# Fitting an antibody to a charged surface on an SmpA/OmlA protein

How does a binder cover a patch where greasy side chains lie among charges of both signs? It must shield leucine and isoleucine from water while offering partners to nearby arginine, lysine and glutamate. That is the problem posed by this site on an SmpA/OmlA family protein from Algoriphagus.

The target sequence, possibly one domain of the protein, is: MKIRYIVLILVILGVGWFQYDQYQPNRNRENAEKVRLGMTSKEVLHFMGQPDKKSNLFASRVDADTTYQYRAPFASSDGIYISFDKQGRVIHIANE

The starting binder is an antibody Fv: VH: QVQLQQSGAELVRPGTSVKISCKASGYTFTESFMGWVKQRPGHGLEWIGDIFPKYGSTNYNEKFKGKATLTADTSSSTAYMQLSSLTSEDSAVYFCATTGSRPSYWGQGTTLTVSS VL: DIQMTQSSSSFSVSLGDRTTITCKASEDIDDGLAWFQQKPGNAPRLLISGATTLETGVPSRFSGSGSGKDYTLSITSLQTEDVATYYCQQYDSTPFTFGGGTKLEIK

Predicted complex (target, then binder):
């Protein structure tokens, strides 16, 4: 088998693997579109599942208490962020 | 000191509309959910919905969709609830309350009487 | 919707006694429970959030307990100013819902 066919097969497998790897991040973006301001953390977990990271990340503009971070699709932002106030209500959604 | 001052009691006829105001002071109005609660004897307390004034984003109890419309005026730090197509079932005391989940601060209540 | 049930609508209790008020959720609410006190002519007052956390300015004779679906408000050494109606509220999911209330009276 010629080397260029082996290279083409590896490229096709790599593209397939990348599409497989992007399934959950694409689902995260799609599900984050269902999240609204004022939702509770339980409701967010229903739509998004468990976050990759929970933090007390505070953006100066939003004064959030807790932020859930989800993996974002390739070539988008570094994450999908859903931020809650001290009452556990969504006050900011960064889904880009 | 947080204060929520509601508009006065209303006596209205069925089929009309009413707009109850809630003027807020002593905290950052735009950064907290403002909730509304209905209290009626025999039906206890019912959460109507809330508004996040910064964006005007609203959440409604499905039971009150079409009945209540929540708005906020950030320049006057005042939240409003309009009740439409009034019936005797709408006769109640209505409270505004800071944050819509478990409010720490409540207005004094506005008594609405709908009489035929 | 999550239903909140307070099985007793009223109690008569002696001054200085301990009393408990119970609240049952139709679903697990994961400690997303608050207790409110309301006296006639007044708005409700938040006593406890997160099932157990006492709000600032609330006397230490109030305490909350429970988990899952079953929650309890306890008042030790009952005072005259504790005569009121007590409501539980879940805030775990929308719509937020209240119990029917328990009226506390002095014997």
């Amino acid at each position: 088998m010629k080397i260029r066919y082996i290279v083409l097969i590896l490229v096709i497998l790599g593209v397939g693997w990348f599409q497989y790897d992007q399934y959950q991040p694409n689902r995260n973006r799609e599900n984050a579109e269902k999240v609204r301001l004022g939702m509770t953390s339980k409701e967010v977990l229903h739509f998004m599942g468990q976050p990759d990271k929970k933090s007390n990340l505070f953006a100066s503009r939003v004064d959030a208490d807790t932020t859930y971070q989800y993996r974002a699709p390739f070539a988008s932002s570094d994450g999908i962020y859903i931020s809650f106030d001290k009452q556990g209500r969504v006050i900011h959604i960064a889904n880009e | 000191q947080v204060q929520l001052q509601q508009s006065g009691a209303e006596l209205v006829r069925p089929g009309t509309s009413v707009k109850i105001s809630c003027k807020a002071s002593g905290y950052t109005f735009t950064e907290s959910f403002m909730g509304w609660v209905k209290q009626r004897p025999g039906h206890g307390l019912e959460w109507i919905g809330d508004i996040f004034p910064k964006y005007g984003s609203t959440n409604y109890n499905e039971k009150f969709k079409g009945k209540a419309t929540l708005t906020a005026d950030t320049s006057s730090s005042t939240a409003y609830m309009q009740l439409s197509s009034l019936t005797s079932e709408d006769s109640a005391v209505y409270f505004c309350a800071t944050t819509g989940s478990r409010p720490s601060y409540w207005g004094q209540g506005t008594t609405l009487t709908v009489s035929s | 919707d999550i239903q909140m049930t307070q099985s007793s609508s009223s109690f008569s209790v002696s001054l200085g006694d301990r009393t408990t008020i119970t609240c049952k959720a139709s679903e697990d609410i994961d400690d997303g429970l608050a207790w409110f006190q309301q006296k006639p002519g007044n708005a409700p007052r938040l006593l406890i959030s997160g099932a157990t956390t006492l709000e600032t300015g609330v006397p230490s004779r109030f305490s909350g307990s429970g988990s899952g679906k079953d929650y309890t408000l306890s008042i030790t050494s009952l005072q005259t100013e504790d005569v009121a109606t007590y409501y539980c509220q879940q805030y775990d999911s929308t719509p937020f819902t209240f119990g029917g209330g328990t009226k506390l009276e002095i014997k």

Every structure here is a model, and each mutation's effect is deduced from a computed rating rather than measured. Binder residues carry H: for the heavy chain or L: for the light, and unprefixed residues belong to the target. Numbering runs sequentially along each chain instead of following an antibody scheme. Each mutant is made from the parent, the best design so far, and compared with it.

At the start, the heavy chain covers Leu37, Gly38 and Ile91, and H:Asp50 forms a salt bridge with Arg89. The light chain meets Thr40 and the helical residues Lys42 and Glu43.

## H:p.Asn59Arg + L:p.Tyr91Asp

H:Asn59 hydrogen-bonds to the backbone of Leu37, while L:Tyr91 only grazes Thr40. What happens when both become charged?

The mutant ranks far lower, and no reliable bound structure emerges. Arginine may be too long for the backbone bond, or aspartate may be costly to bury, but the two effects cannot be separated.

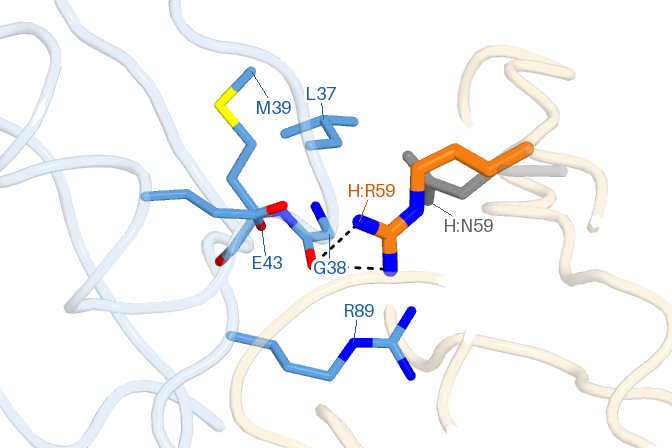
H:p.Asn59Arg near Leu37, Gly38 and Arg89, with the old side chain gray, the new one orange and target residues blue. These views use one predicted model apiece and draw its polar contacts as dashes; the discussion ignores those that don't recur across predictions.

## H:p.Phe52Tyr + H:p.Ser57Ala

H:Phe52 rests against Ile91, and H:Ser57 against Leu37. What comes of adding a hydroxyl to the first and removing one from the second?

Predicted binding is improved, and this mutant becomes the parent. Both contacts persist, and H:Arg102 gains a hydrogen bond to Gln87. Alanine plausibly suits a leucine neighbor better than serine does, while tyrosine preserves the ring against Ile91. Either mutation could be responsible.

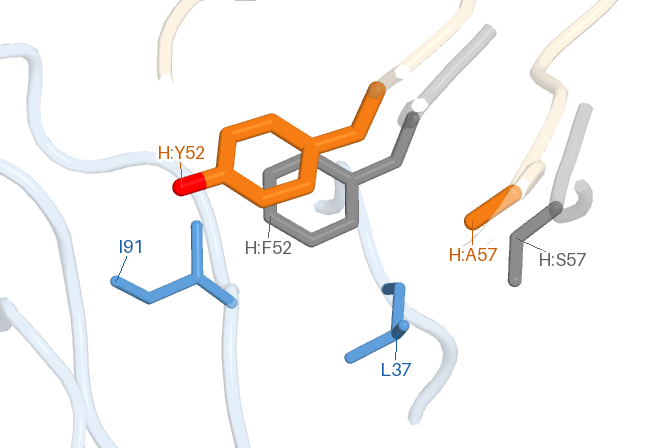
H:p.Phe52Tyr + H:p.Ser57Ala beside Leu37 and Ile91.

## H:p.Phe33Asp

H:Phe33, in the first heavy-chain loop, lies across Gly38, Arg89 and Ile91. Can an acid take the ring's place beside that arginine?

The mutant is far inferior by the score, and its placement on the target is uncertain. Aspartate could in principle pair with Arg89, but it probably cannot replace a broad surface covering glycine and isoleucine as well.

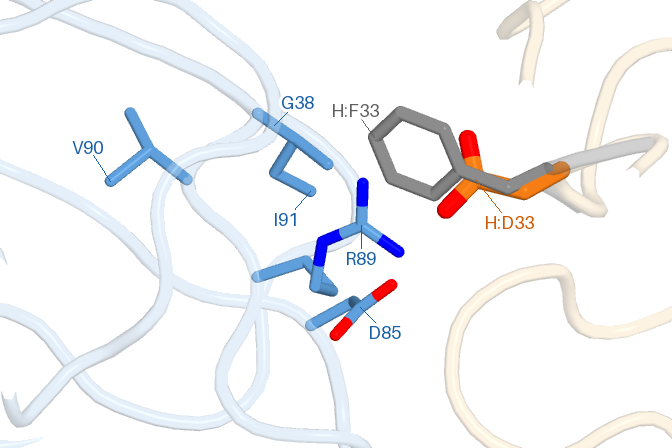
H:p.Phe33Asp laid onto the parent's pose, near Gly38, Arg89 and Ile91.

## H:p.Asn59Gln

H:Asn59 holds the Leu37 backbone through its amide. Does it matter if that amide sits one carbon farther out?

The change is expected to hurt. H:Gln59 leans on Gly38 without making the hydrogen bond, and a new contact between H:Thr99 and Gln87 does not compensate. A backbone partner has little freedom to move, so asparagine's exact reach seems to matter.

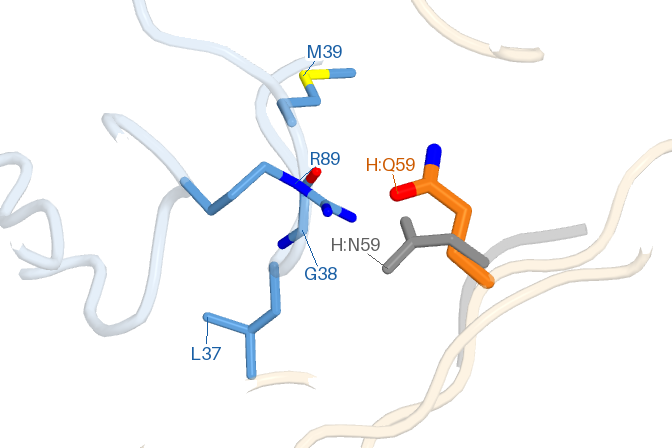
H:p.Asn59Gln beside Leu37, Gly38 and Met39.

## H:p.Phe33Ile

Would a branched hydrocarbon serve where H:Phe33 meets Gly38, Arg89 and Ile91?

Predicted binding is sharply reduced, with no dependable model of the complex. Together with the aspartate result, this suggests that being hydrophobic is not enough. A flat ring can lie close over glycine and along arginine in a way that isoleucine cannot.

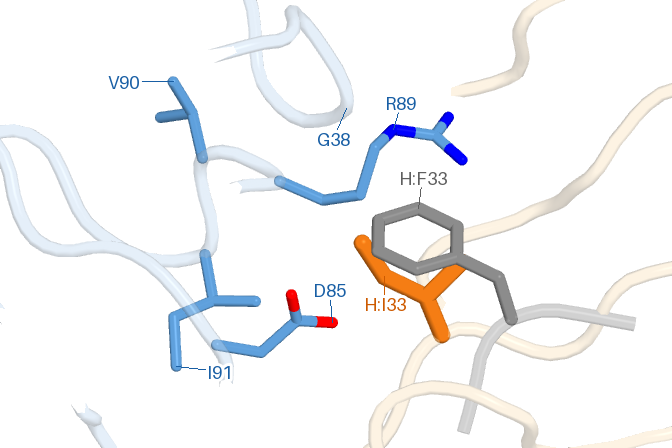
H:p.Phe33Ile near Gly38, Arg89 and Ile91.

## H:p.Tyr52Arg + H:p.Ser101Pro + L:p.Asp30Tyr + L:p.Thr94Glu

In the parent, H:Tyr52 covers Ile91, H:Ser101 hydrogen-bonds to Arg89, and L:Thr94 bonds to Glu43 through backbone and side chain. L:Asp30 has no stable target contact. How does the interface respond to changing all four?

This mutant ranks much lower and has no trustworthy pose. Glutamate beside Glu43 invites repulsion, arginine brings charge to Ile91, and proline lacks serine's hydroxyl. Any of these could contribute.

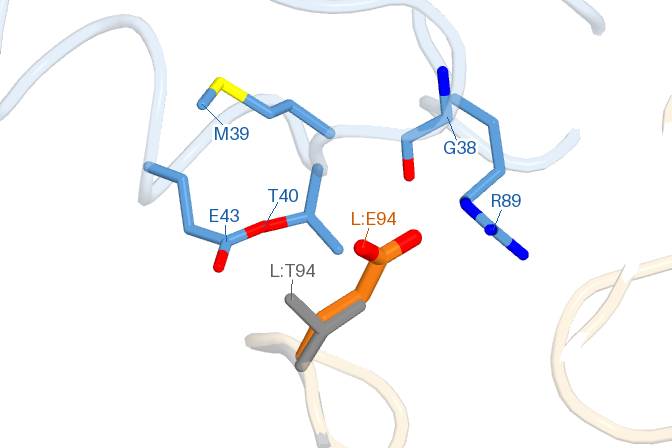
L:p.Thr94Glu laid onto the parent's pose, near Thr40, Glu43 and Arg89.

## H:p.Ser101Tyr

H:Ser101, in the third heavy-chain loop, offers its hydroxyl to Arg89. What if that group is carried on a large ring?

The mutant is predicted to bind more weakly. H:Tyr101 sits against Gln87 and hydrogen-bonds to its backbone, leaving Arg89 behind. The ring may be too bulky for serine's place, and its new contacts apparently do not make up the cost.

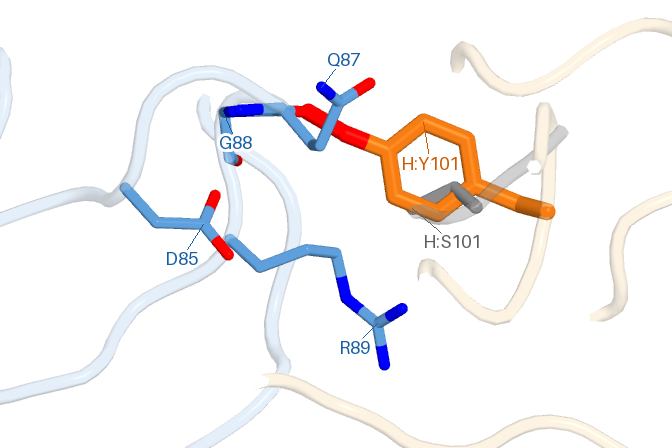
H:p.Ser101Tyr near Asp85, Gln87 and Arg89.

## H:p.Glu31Asp + L:p.Asp30Gly + L:p.Thr94His + L:p.Phe96Ile

H:Glu31 lies near the like-charged Asp63, and L:Asp30 has no regular partner. L:Thr94 bonds to Glu43, while L:Phe96 presses against Thr40 and Arg89. How do these four replacements fare together?

The combination is inferior by the score. L:His94 keeps the Glu43 bonds and adds one to Arg89, but L:Ile96 loses hold of the target, as does the bond from H:Arg102 to Gln87. H:Asp31 now touches Asp63, still acid against acid, and L:Gly30 remains unengaged. Losing the ring at L:96 is a plausible cause, though it is not tested alone.

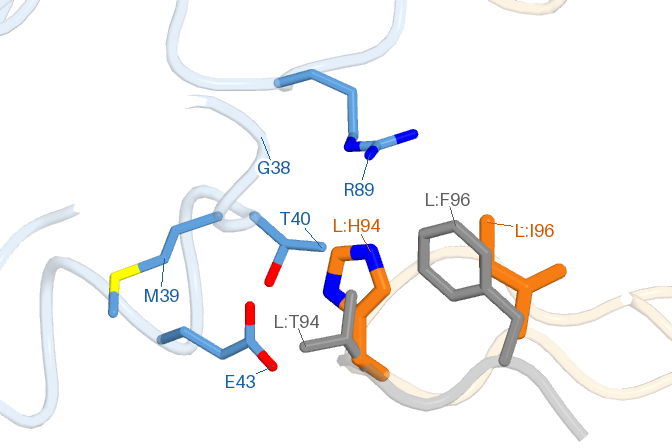
L:p.Thr94His + L:p.Phe96Ile near Thr40, Glu43 and Arg89.

## H:p.Tyr52Val + L:p.Phe96Leu

H:Tyr52 contacts Ile91, and L:Phe96 contacts Thr40 and Arg89. Can smaller aliphatic side chains do these jobs?

The pair is expected to hurt badly, and the binder finds no convincing position. Both replacements remain hydrophobic, so the likely loss is the reach and flat shape of one or both rings.

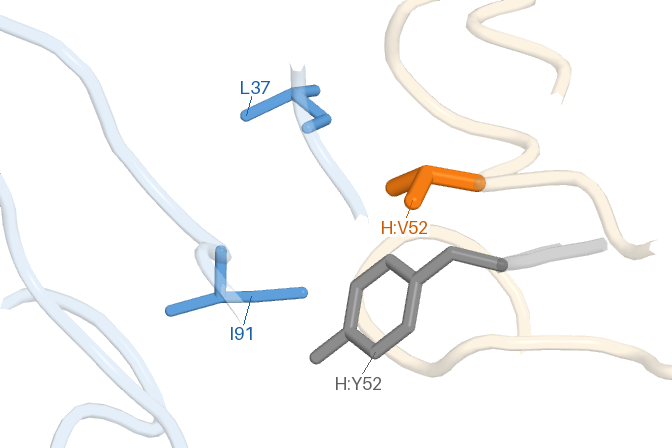
H:p.Tyr52Val near Leu37 and Ile91.

## L:p.Gly32Lys

L:Gly32, in the first light-chain loop, makes no lasting contact with the target. What does a long, positive side chain do here?

The mutant is predicted to bind more tightly and becomes the parent. L:Lys32 only brushes Ser41, but L:Glu27 gains a salt bridge to Lys42 and L:Thr94 settles against Glu43. The benefit may be indirect, perhaps because replacing flexible glycine steadies an acid-rich loop.

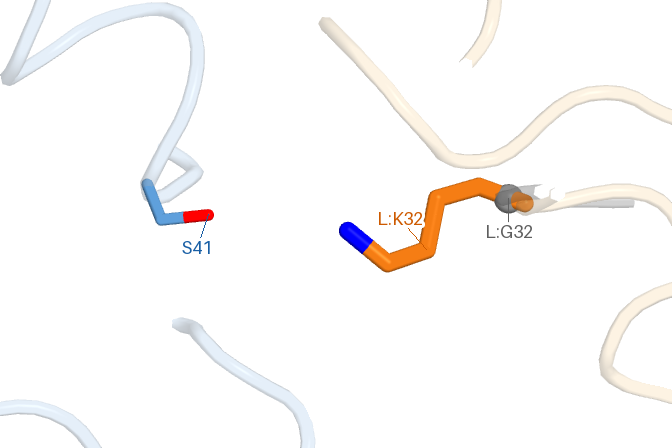
L:p.Gly32Lys beside Ser41.

## H:p.Glu31Asn

H:Glu31 still lies close to Asp63. Does replacing its charge with a neutral amide make a difference?

Predicted binding is essentially unchanged, so the parent stays. H:Asn31 has no consistent target contact. The neighboring acids probably cost little, perhaps because water screens them.

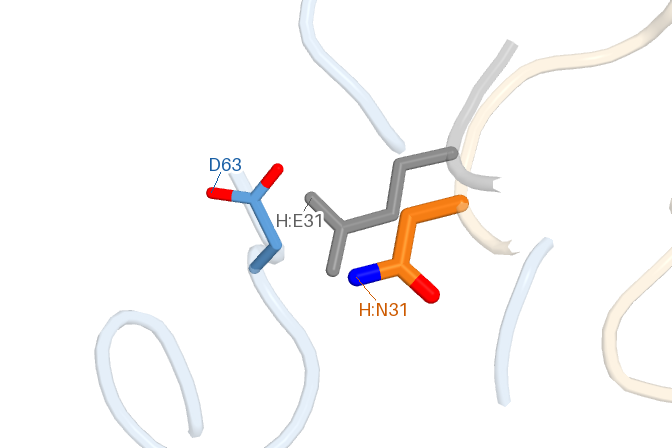
H:p.Glu31Asn near Asp63.

## H:p.Glu31Asn + H:p.Tyr55Ala + L:p.Tyr91Gln + L:p.Thr94His

H:Glu31 neighbors Asp63, H:Tyr55 rests on Leu37, L:Tyr91 skims Thr40, and L:Thr94 bonds to and leans on Glu43. What follows when two rings go, an acid is neutralized and histidine is introduced?

The mutant is superior by the score, and all four mutations pass into the new parent. L:His94 preserves the Glu43 interactions. H:Asn31, H:Ala55 and L:Gln91 make only glancing contact with Asp63, Leu37 and Thr40 respectively, and H:Ser101 loses its bond to Arg89.

These contacts do not explain the gain. H:p.Glu31Asn is neutral alone, and L:p.Thr94His also appears in a lower-ranked mutant, so no single mutation can be credited. The two tyrosines do seem dispensable in this setting.

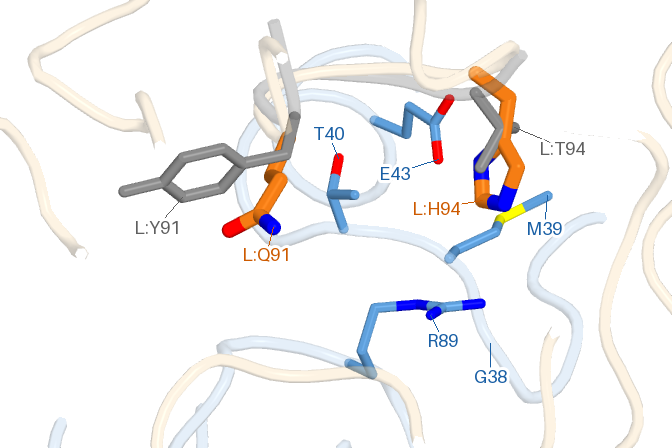
L:p.Tyr91Gln + L:p.Thr94His near Thr40, Glu43 and Arg89.

## L:p.Asp92Trp

L:Asp92 touches Lys42, forms a salt bridge with it, and makes a backbone hydrogen bond to Thr40. How does a large ring compare with this charge?

Predicted binding is reduced. L:Trp92 keeps the backbone bond and the contact with Lys42, but cannot form the salt bridge. H:Gly100 and H:Arg102 now reach Lys86, and L:Gln91 reaches Gln87. Meanwhile, H:Asn59 loses Leu37, L:Asp28 loses Lys42 and L:Ser93 loses Glu43. Added bulk and lost charge appear to shift the whole binder.

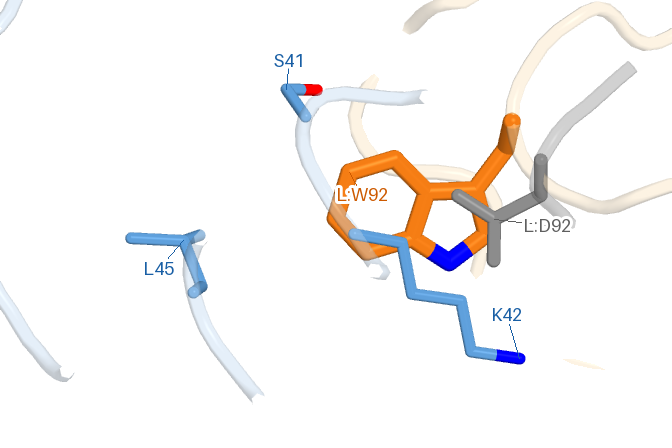
L:p.Asp92Trp near Ser41, Lys42 and Leu45.

## H:p.Phe33Asp + L:p.Phe96Tyr

Both phenylalanines touch Arg89, with H:Phe33 also covering Gly38 and Ile91, and L:Phe96 covering Thr40. What results from making one an acid and giving the other a hydroxyl?

The mutant ranks far below the parent and yields no credible complex. H:p.Phe33Asp alone has a similar effect in an earlier parent and could account for this, so little can be concluded about tyrosine at L:96.

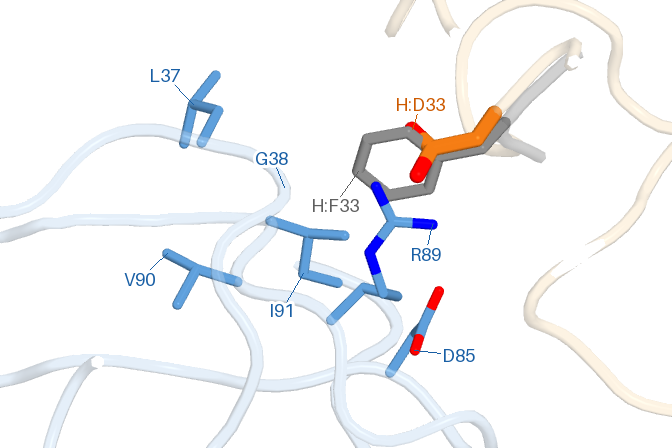
H:p.Phe33Asp laid onto the parent's pose, near Gly38, Arg89 and Ile91.

## L:p.Ser93Val

L:Ser93, in the third light-chain loop, sits against Glu43. Does a nonpolar side chain alter things?

The mutant ranks about level with the parent and is not kept. L:Val93 touches both Lys42 and Glu43, while the salt bridge from L:Glu27 to Lys42 disappears. These changes may cancel, or neither may matter much.

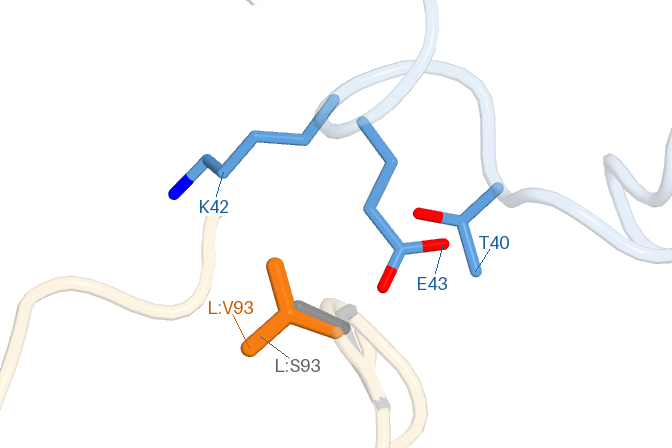
L:p.Ser93Val beside Lys42 and Glu43.

## H:p.Asp50Glu + H:p.Tyr52Asp + L:p.Ser93Gly + L:p.His94Tyr

H:Asp50 pairs with Arg89, H:Tyr52 covers Ile91, and L:Ser93 and L:His94 both engage Glu43. What is the effect of changing both sides of the interface at once?

The mutant is predicted to bind far more weakly, and its bound arrangement is unresolved. A longer acid could misalign the Arg89 bridge, and aspartate is a poor partner for Ile91. Every mutant lacking a ring at H:52 falls steeply, although each also carries other mutations.

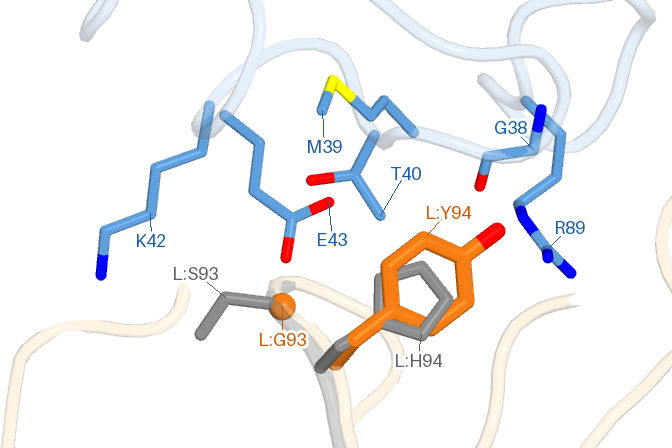
L:p.Ser93Gly + L:p.His94Tyr laid onto the parent's pose, near Thr40, Lys42 and Glu43.

## L:p.Ser93Glu

L:Ser93 touches Glu43, with Lys42 close by. How does an acid behave between these opposite charges?

Predicted binding is about the same, and the parent is retained. L:Glu93 contacts both residues and forms a salt bridge with Lys42, while L:Asp28 loses its backbone bond to that lysine. Since valine is also neutral here, the position seems tolerant, and Lys42 may already have enough acidic partners.

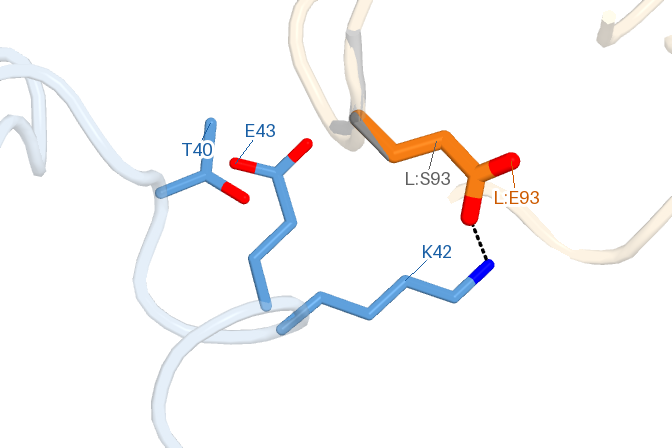
L:p.Ser93Glu beside Lys42 and Glu43.

## What the predictions favor

The best design carries H:p.Glu31Asn + H:p.Phe52Tyr + H:p.Tyr55Ala + H:p.Ser57Ala + L:p.Gly32Lys + L:p.Tyr91Gln + L:p.Thr94His. It ranks far above the start, and its modelled interface is moderately confident.

Its sequence is: VH: QVQLQQSGAELVRPGTSVKISCKASGYTFTNSFMGWVKQRPGHGLEWIGDIYPKAGATNYNEKFKGKATLTADTSSSTAYMQLSSLTSEDSAVYFCATTGSRPSYWGQGTTLTVSS VL: DIQMTQSSSSFSVSLGDRTTITCKASEDIDDKLAWFQQKPGNAPRLLISGATTLETGVPSRFSGSGSGKDYTLSITSLQTEDVATYYCQQQDSHPFTFGGGTKLEIK

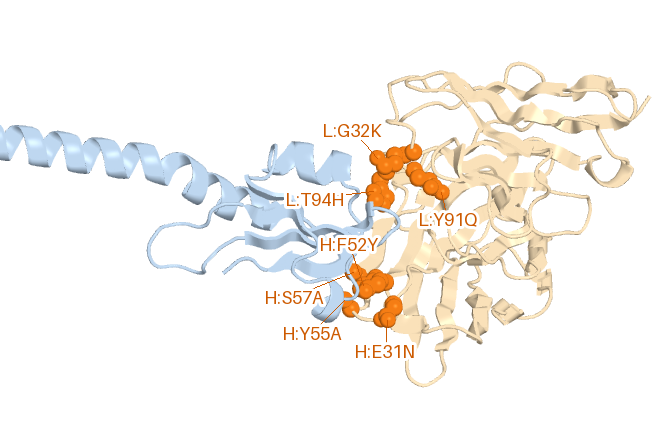
The final complex, with the target pale blue, the binder pale orange and side chains that differ from the start as orange spheres.

The predictions favor flat rings around Arg89 and Ile91. The evidence is clearest for H:Phe33, while support for an aromatic at H:52 and for L:Phe96 comes from combined mutations. Beside Leu37, they favor asparagine at H:59 to reach the backbone, and they accommodate alanine at H:55 and H:57.

The target's positive charges are met by short acids, with H:Asp50 at Arg89 and L:Asp92 at Lys42, though H:50 is never varied alone. Glu43 takes hydrogen bonds from threonine or histidine at L:94. Lysine is preferred to glycine at L:32, whereas H:31 and L:93 show little preference among the single changes tried.

Avoid replacing the central rings with acids or aliphatic side chains, lengthening H:59, or putting bulky aromatics at H:101 and L:92. In these models, preserving the close fit around Gly38, Arg89 and Ile91 matters more than adding contacts at the edge.